The target, a bacterial HTH araC/xylS-type domain-containing protein (possibly one domain of it): MRRWIGSHLSHDLTVPALARRVAVTPRHLTRVFQFDVGLAPGEFVERMRVEHARRLLERTDLAPERIASECGLGSARTLYRLFRDRLGTTPGEYRQRFAGAPA

The starting minibinder: SSPVERELLREARELFDKFFGMEVSPEEGTRLFRELVEKVRRLSPKYAPAAEAFIEILDEVGGPLSLQELTNMAIVLIAALAQ

Backbone model:
Amino acid sequence: MRRWIGSHLSHDLTVPALARRVAVTPRHLTRVFQFDVGLAPGEFVERMRVEHARRLLERTDLAPERIASECGLGSARTLYRLFRDRLGTTPGEYRQRFAGAPA
Amino acid sequence: SSPVERELLREARELFDKFFGMEVSPEEGTRLFRELVEKVRRLSPKYAPAAEAFIEILDEVGGPLSLQELTNMAIVLIAALAQ
């Protein structure tokens, strides 16, 4: 039975799943990230996804909808919100800046 | 918190930064994470049960974790050590 829990079960290793396994409550995760790492758990996941999206914008011509899907964001609207909230810009402006216009 | 627990937490934050920053390979990161949880198990009776859970997960996977998976592991380890 347990042999199937190999290295390819990514959602068994999500933060919520790991927290349940290690007996850490979601509330405690949120508190700790605010005081110990300066990030709420959701902010951490968003930061990872924004970093992935930045790489795709820099290296590909993928449309925002495809980038959102590749990064686990669900929609281009979420991608635009995250870029505004965390980087102060839009995906299009970001790509323009890094795709061929060095200062 | 105790000096030992503060040092273990500092080490966990350091690993988080390496994994999140993609500064190590999945193989090296997995080895480093295992070494740290083994150290937690050995040095902190309070957090040894949490460390045992991480060791079980690493053994069940049986191979290198991705950097995303290692980042998730480090976050939860940080949270456990800060309880």

The site is mostly helical. The binder's fourth helix lies across hydrophobic target residues, including V15, L18, L29, F33 and F44. Its third helix meets target R21 and V22, and its first reaches target D36. All structures and binding effects here, however plausible, are computed rather than measured. Each trial substitutes binder residues in the baseline, the best design so far.

Q: The first trial makes F20L, A53S and V76I. F20 touches target R47, A53 touches V22, and V76 rests on V15, L18 and V22. Is this a predicted improvement over the baseline?

A: No, it's on par, so the baseline stays. L20 moves to target M48, S53 only grazes R21 and V22, and I76 covers L18, A19, V22 and L29. Similar hydrophobic contacts may simply replace one another.

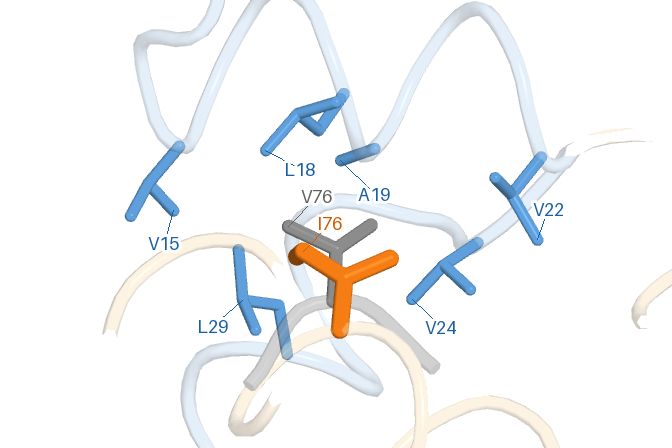
V76I beside target V15, L18, V22 and L29, with the old side chain gray, the new one orange and the target blue. Throughout, dashed lines are the polar contacts of just the one model drawn; some don't hold up in repeat predictions, and the text doesn't count them.

Q: Next come A53Q, E60Q and M73Y. A53 touches target V22, E60 forms a salt bridge with R21, and M73 lies against L18. Is predicted binding enhanced?

A: No, diminished. The variant cannot be placed reliably, so its contacts are unknown. Larger side chains might crowd the site.

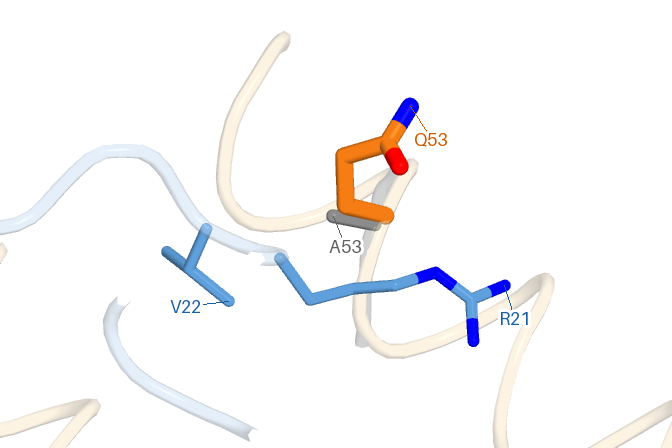
A53Q near target R21 and V22, overlaid on the baseline pose.

Q: R13 holds target D36 by a salt bridge and a backbone hydrogen bond, A53 touches V22, and E60 pairs with R21. How does R13N, A53N, E60N stack up in the predictions?

A: Roughly level. Both salt bridges go, but N53 hydrogen-bonds to the target's R21 backbone. The binder shifts and gains contacts with target V45, R49 and C71, which may compensate.

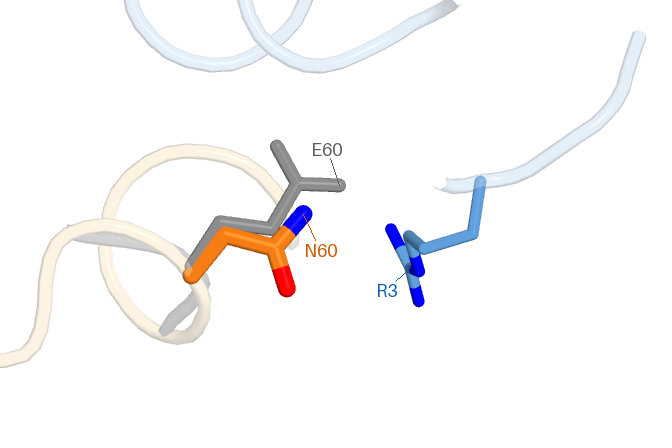
E60N near target R3, with the old binder laid onto the new pose.

Q: F16 has no steady contact, L65 brushes target L13, and N72 touches V15 while hydrogen-bonding to the L13 backbone. Is F16Y, L65V, N72D expected to improve binding?

A: No, it's a step backward. Y16 reaches target L39 and V65 still brushes L13. D72 keeps V15 but loses the hydrogen bond and sits near target E51, so repulsion between acids may contribute.

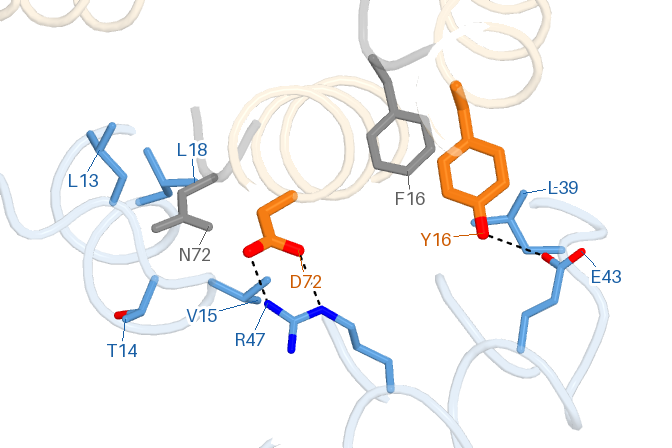
N72D and F16Y with target L13, V15, L39 and R47.

Q: F20 touches target R47, N72 meets L13 and V15, and V76 rests on V15, L18 and V22. Do F20E, N72W and V76M enhance modelled binding?

A: No, it is greatly diminished, and no trustworthy pose emerges. Tryptophan's bulk or the new charge could be responsible, but the effects cannot be separated.

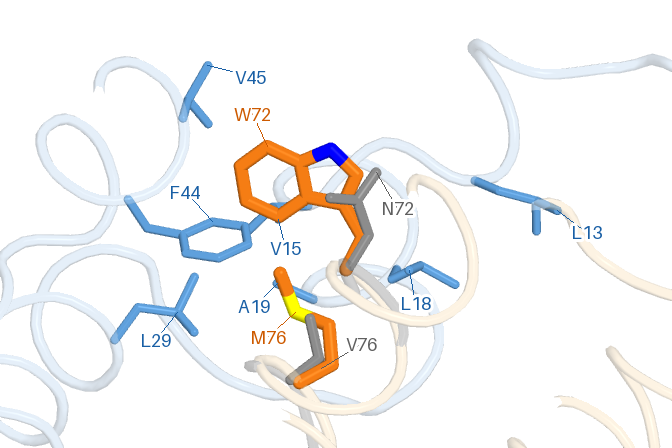
N72W and V76M near target V15, L18 and F44, overlaid on the baseline pose.

Q: This trial combines F16H, E69L and V76L. F16 lacks a steady partner, E69 touches target L13, and V76 meets V15, L18 and V22. Where does its predicted binding stand?

A: Behind the baseline. H16 hydrogen-bonds to target R47, L69 touches L13 and A103, and L76 covers L18, A19, V24 and L29. The binder shifts, losing N72's hydrogen bond and the contacts of its M73 and I75 with target L18 and F44. Those losses may outweigh the gains.

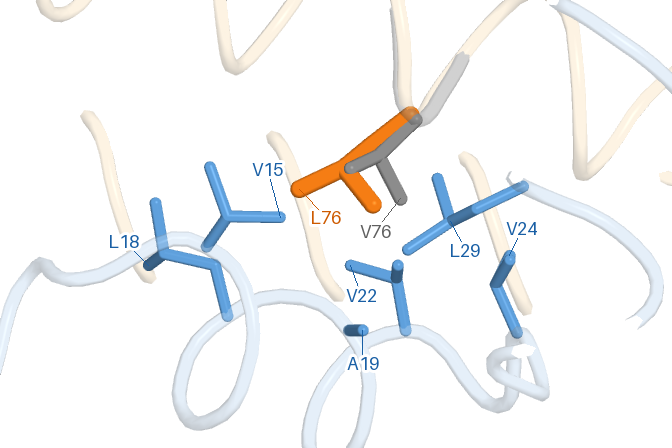
V76L with target L18, A19, V24 and L29, the old binder laid onto the new pose.

Q: E56 forms a salt bridge with target R21, E69 touches L13, and A82 touches V32. Is E56Q, E69Y, A82Y a computed improvement?

A: No, it's on par. In a shifted pose, Y69 keeps target L13, while Y82 keeps V32 and hydrogen-bonds to D36. Q56 hardly reaches R21, so one polar contact may offset another.

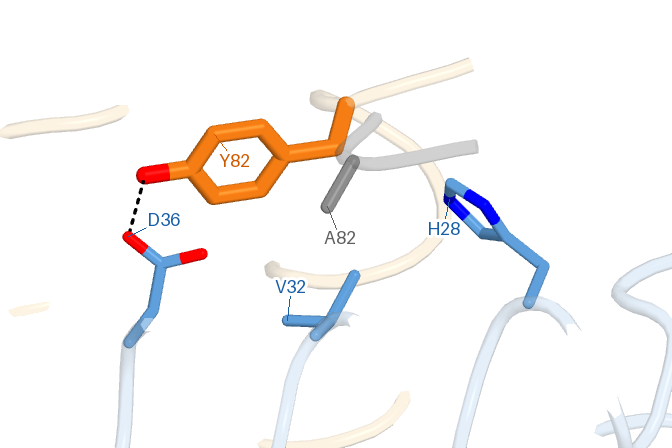
A82Y with target H28, V32 and D36.

Q: V61 brushes target L13, N72 holds the L13 backbone and touches V15, and A80 skims V22 and V24. Do V61S, N72V and A80I enhance predicted binding?

A: No, they diminish it. I80 settles against target V22 and V24, but S61 has no steady contact and V72 only grazes V15, L18 and M48. Binder Q83 also loses its hydrogen bond with target H28. Giving up hydrogen bonds for little extra packing may be the cost.

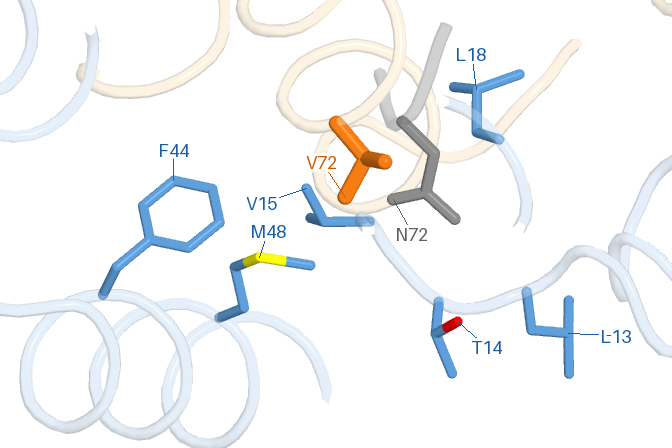
N72V with target L13, V15, L18 and M48.

Q: Binder V37 has no steady contact, N72 meets target L13 and V15, and I75 lies on F33 and F44. How does V37L, N72S, I75M compare in modelled binding?

A: Roughly level. L37 stays uninvolved, S72 makes only glancing contacts, and M75 keeps both phenylalanines. New packing on target L13, L18 and V22 perhaps balances losses that include binder E60's salt bridge.

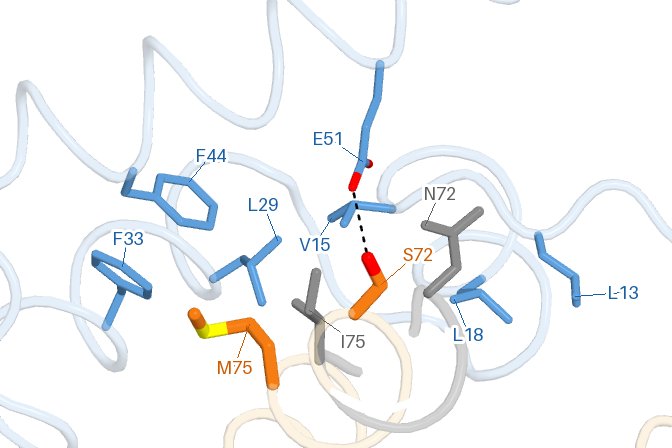
I75M and N72S with target L13, V15, F33 and F44.

Q: Now consider M22E, I57W and N72F. M22 has no steady partner, I57 leans on target R21, and N72 meets L13 and V15. Is the variant predicted to be an improvement?

A: No, it's a step backward. E22 finds no partner, W57 meets target L13, and F72 spreads across L13, L18, F33, F44, V45 and M48. The binder shifts, and its F20, E69 and M73 lose their earlier partners. The large rings may gain contact at their neighbours' expense.

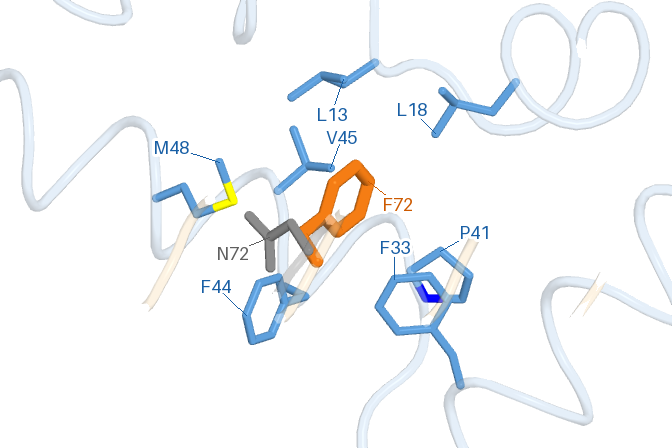
N72F with target L18, F33, F44 and M48, the old binder laid onto the new pose.

Q: R13 pairs with target D36, I75 lies on F33 and F44, and A79 touches L29 and V32 while its backbone hydrogen-bonds to H28. Is expected binding enhanced by R13Y, I75V and A79E?

A: No, diminished, and the pose is uncertain. One possible reason is that glutamate brings size and charge to the hydrophobic spot alanine occupied.

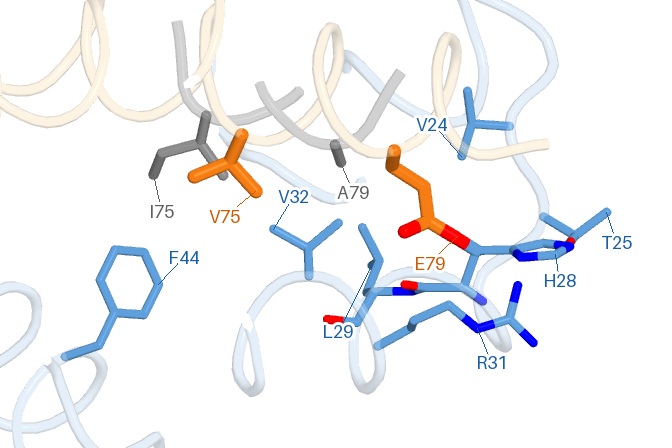
A79E and I75V with target H28, L29, V32 and F44.

Q: G21 has no steady contact, N72 meets target L13 and V15, and I75 covers F33 and F44. How does G21Y, N72T, I75M stack up on predicted binding?

A: Ahead, and all three substitutions enter the baseline. Y21 skims target E51, R55 and R59, T72 rests on V15 and L18, and M75 meets V32 and F33. The backbones of binder F19 and F20 now hydrogen-bond to target H52, and F20 touches E51. This engagement of the first helix may explain the gain, though no single substitution can be credited.

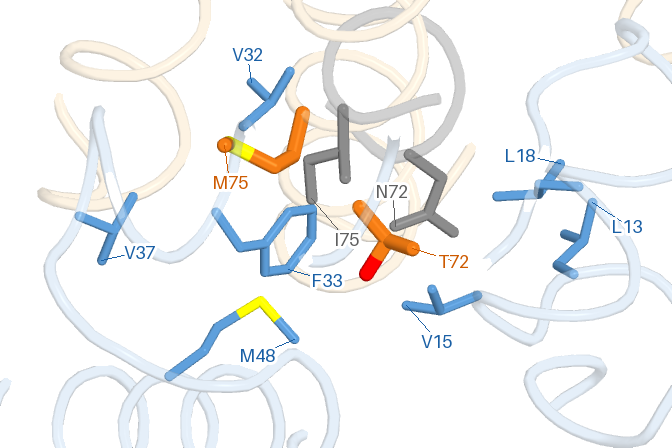
N72T and I75M with target V15, L18, V32 and F33.

Q: In this baseline, V61 brushes target L13, Q68 touches M48, H52 and C71, and T72 rests on V15 and L18. Is V61I, Q68N, T72I a predicted improvement?

A: Yes, an improvement, and all three are carried forward. I61 fits against target H8 and L13, N68 touches C71 and hydrogen-bonds to its backbone, and I72 spans V15 and M48. Binder M75 also reaches target F44. Modestly larger hydrophobic side chains and a shorter amide plausibly fit better together.

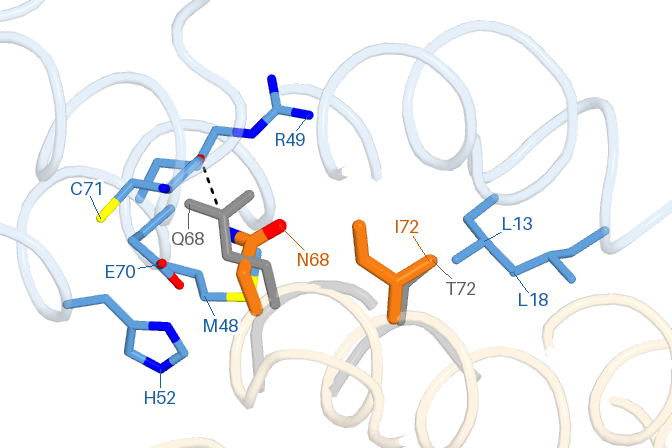
Q68N and T72I with target L18, M48, H52 and C71.

Q: F19's backbone hydrogen-bonds to target H52. M22 lies along H52, R55 and L56, its backbone bonded to R59, and A80 skims V24. Do F19L, M22F and A80V enhance computed binding?

A: No, it is diminished. V80 gains packing on target V22 and V24, but L19 only grazes H52 and F22 keeps just R55. Binder I61 also loses its partners. A rigid ring may follow this surface less well than methionine.

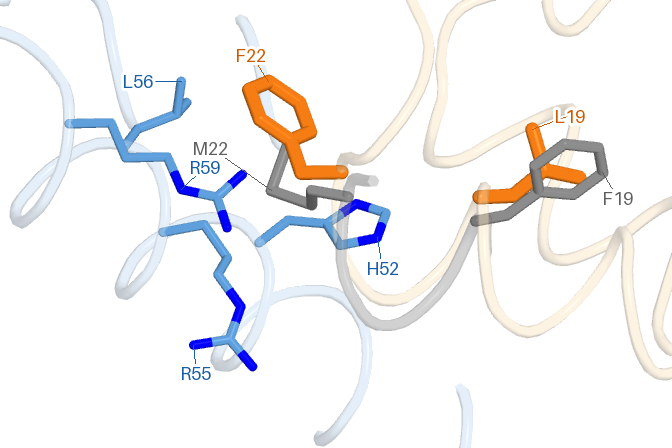
M22F and F19L with target H52, R55, L56 and R59.

Q: M22 meets target H52, R55, L56 and R59, E60 pairs with R21, and I61 touches H8 and L13. Where does M22Q, E60W, I61L land in the predictions?

A: Far behind, with no dependable pose to explain why. E60's salt bridge was lost earlier without a net penalty, so tryptophan's bulk or the other substitutions may matter more.

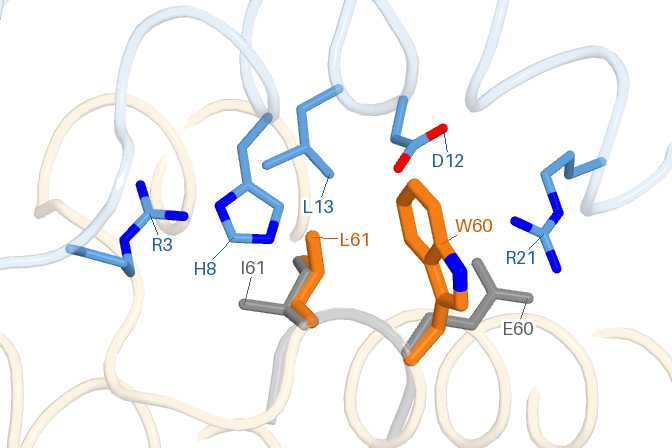
E60W and I61L near target H8, L13 and R21, overlaid on the baseline pose.

Q: F54 touches target V22, L65 brushes L13, and V76 rests on L18. Is F54M, L65Y, V76H expected to improve on the baseline?

A: No, it's a large step backward, and the placement is unreliable. A polar histidine may suit the hydrophobic surface around target L18 poorly, though it is not tested alone.

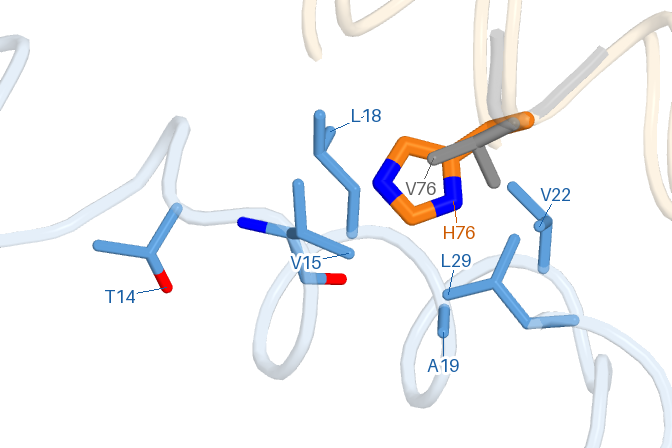
V76H near target V15, L18 and V22, overlaid on the baseline pose.

The best design carries G21Y, V61I, Q68N, N72I and I75M, and is predicted to bind far better than the start: SSPVERELLREARELFDKFFYMEVSPEEGTRLFRELVEKVRRLSPKYAPAAEAFIEILDEIGGPLSLNELTIMAMVLIAALAQ

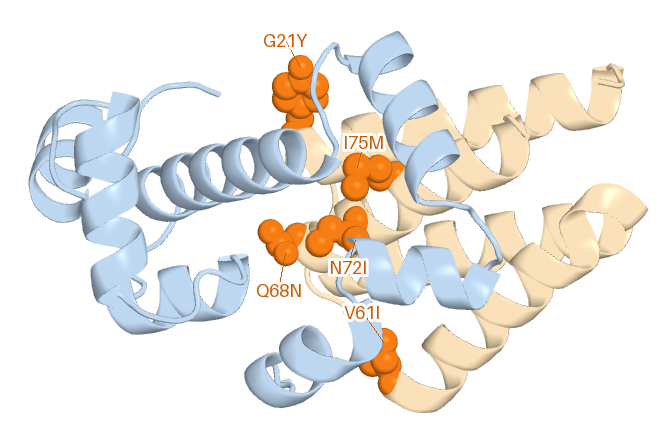
The final complex, target pale blue and binder pale orange, with side chains that differ from the start as orange spheres.

The predictions favor a hydrophobic fourth helix with moderately sized side chains: I72 against target V15 and M48, M73 and V76 against L18, M75 against F33 and F44, and small A79 against L29 and V32. Position 72 follows no simple rule, since isoleucine and threonine appear in improved variants and valine in a poorer one, always alongside other substitutions.

Around that core, they favor aromatic F16 and F20 on target F44, isoleucine at 61 by H8 and L13, and flexible M22 along H52, R55 and L56. Hydrogen bonds join the backbones of binder F19 and F20 to target H52, and binder N68 to the target's C71 backbone. Salt bridges from binder R13 to target D36, and from binder E56 and E60 to target R21, remain but appear replaceable.

With the caution that no substitution is isolated, the predictions disfavor acids at binder positions 72 and 79, large aromatics at 57, 60, 72 and 73, and leucine, methionine or histidine at 76. Extra contacts seem to help most when the surrounding interface stays intact.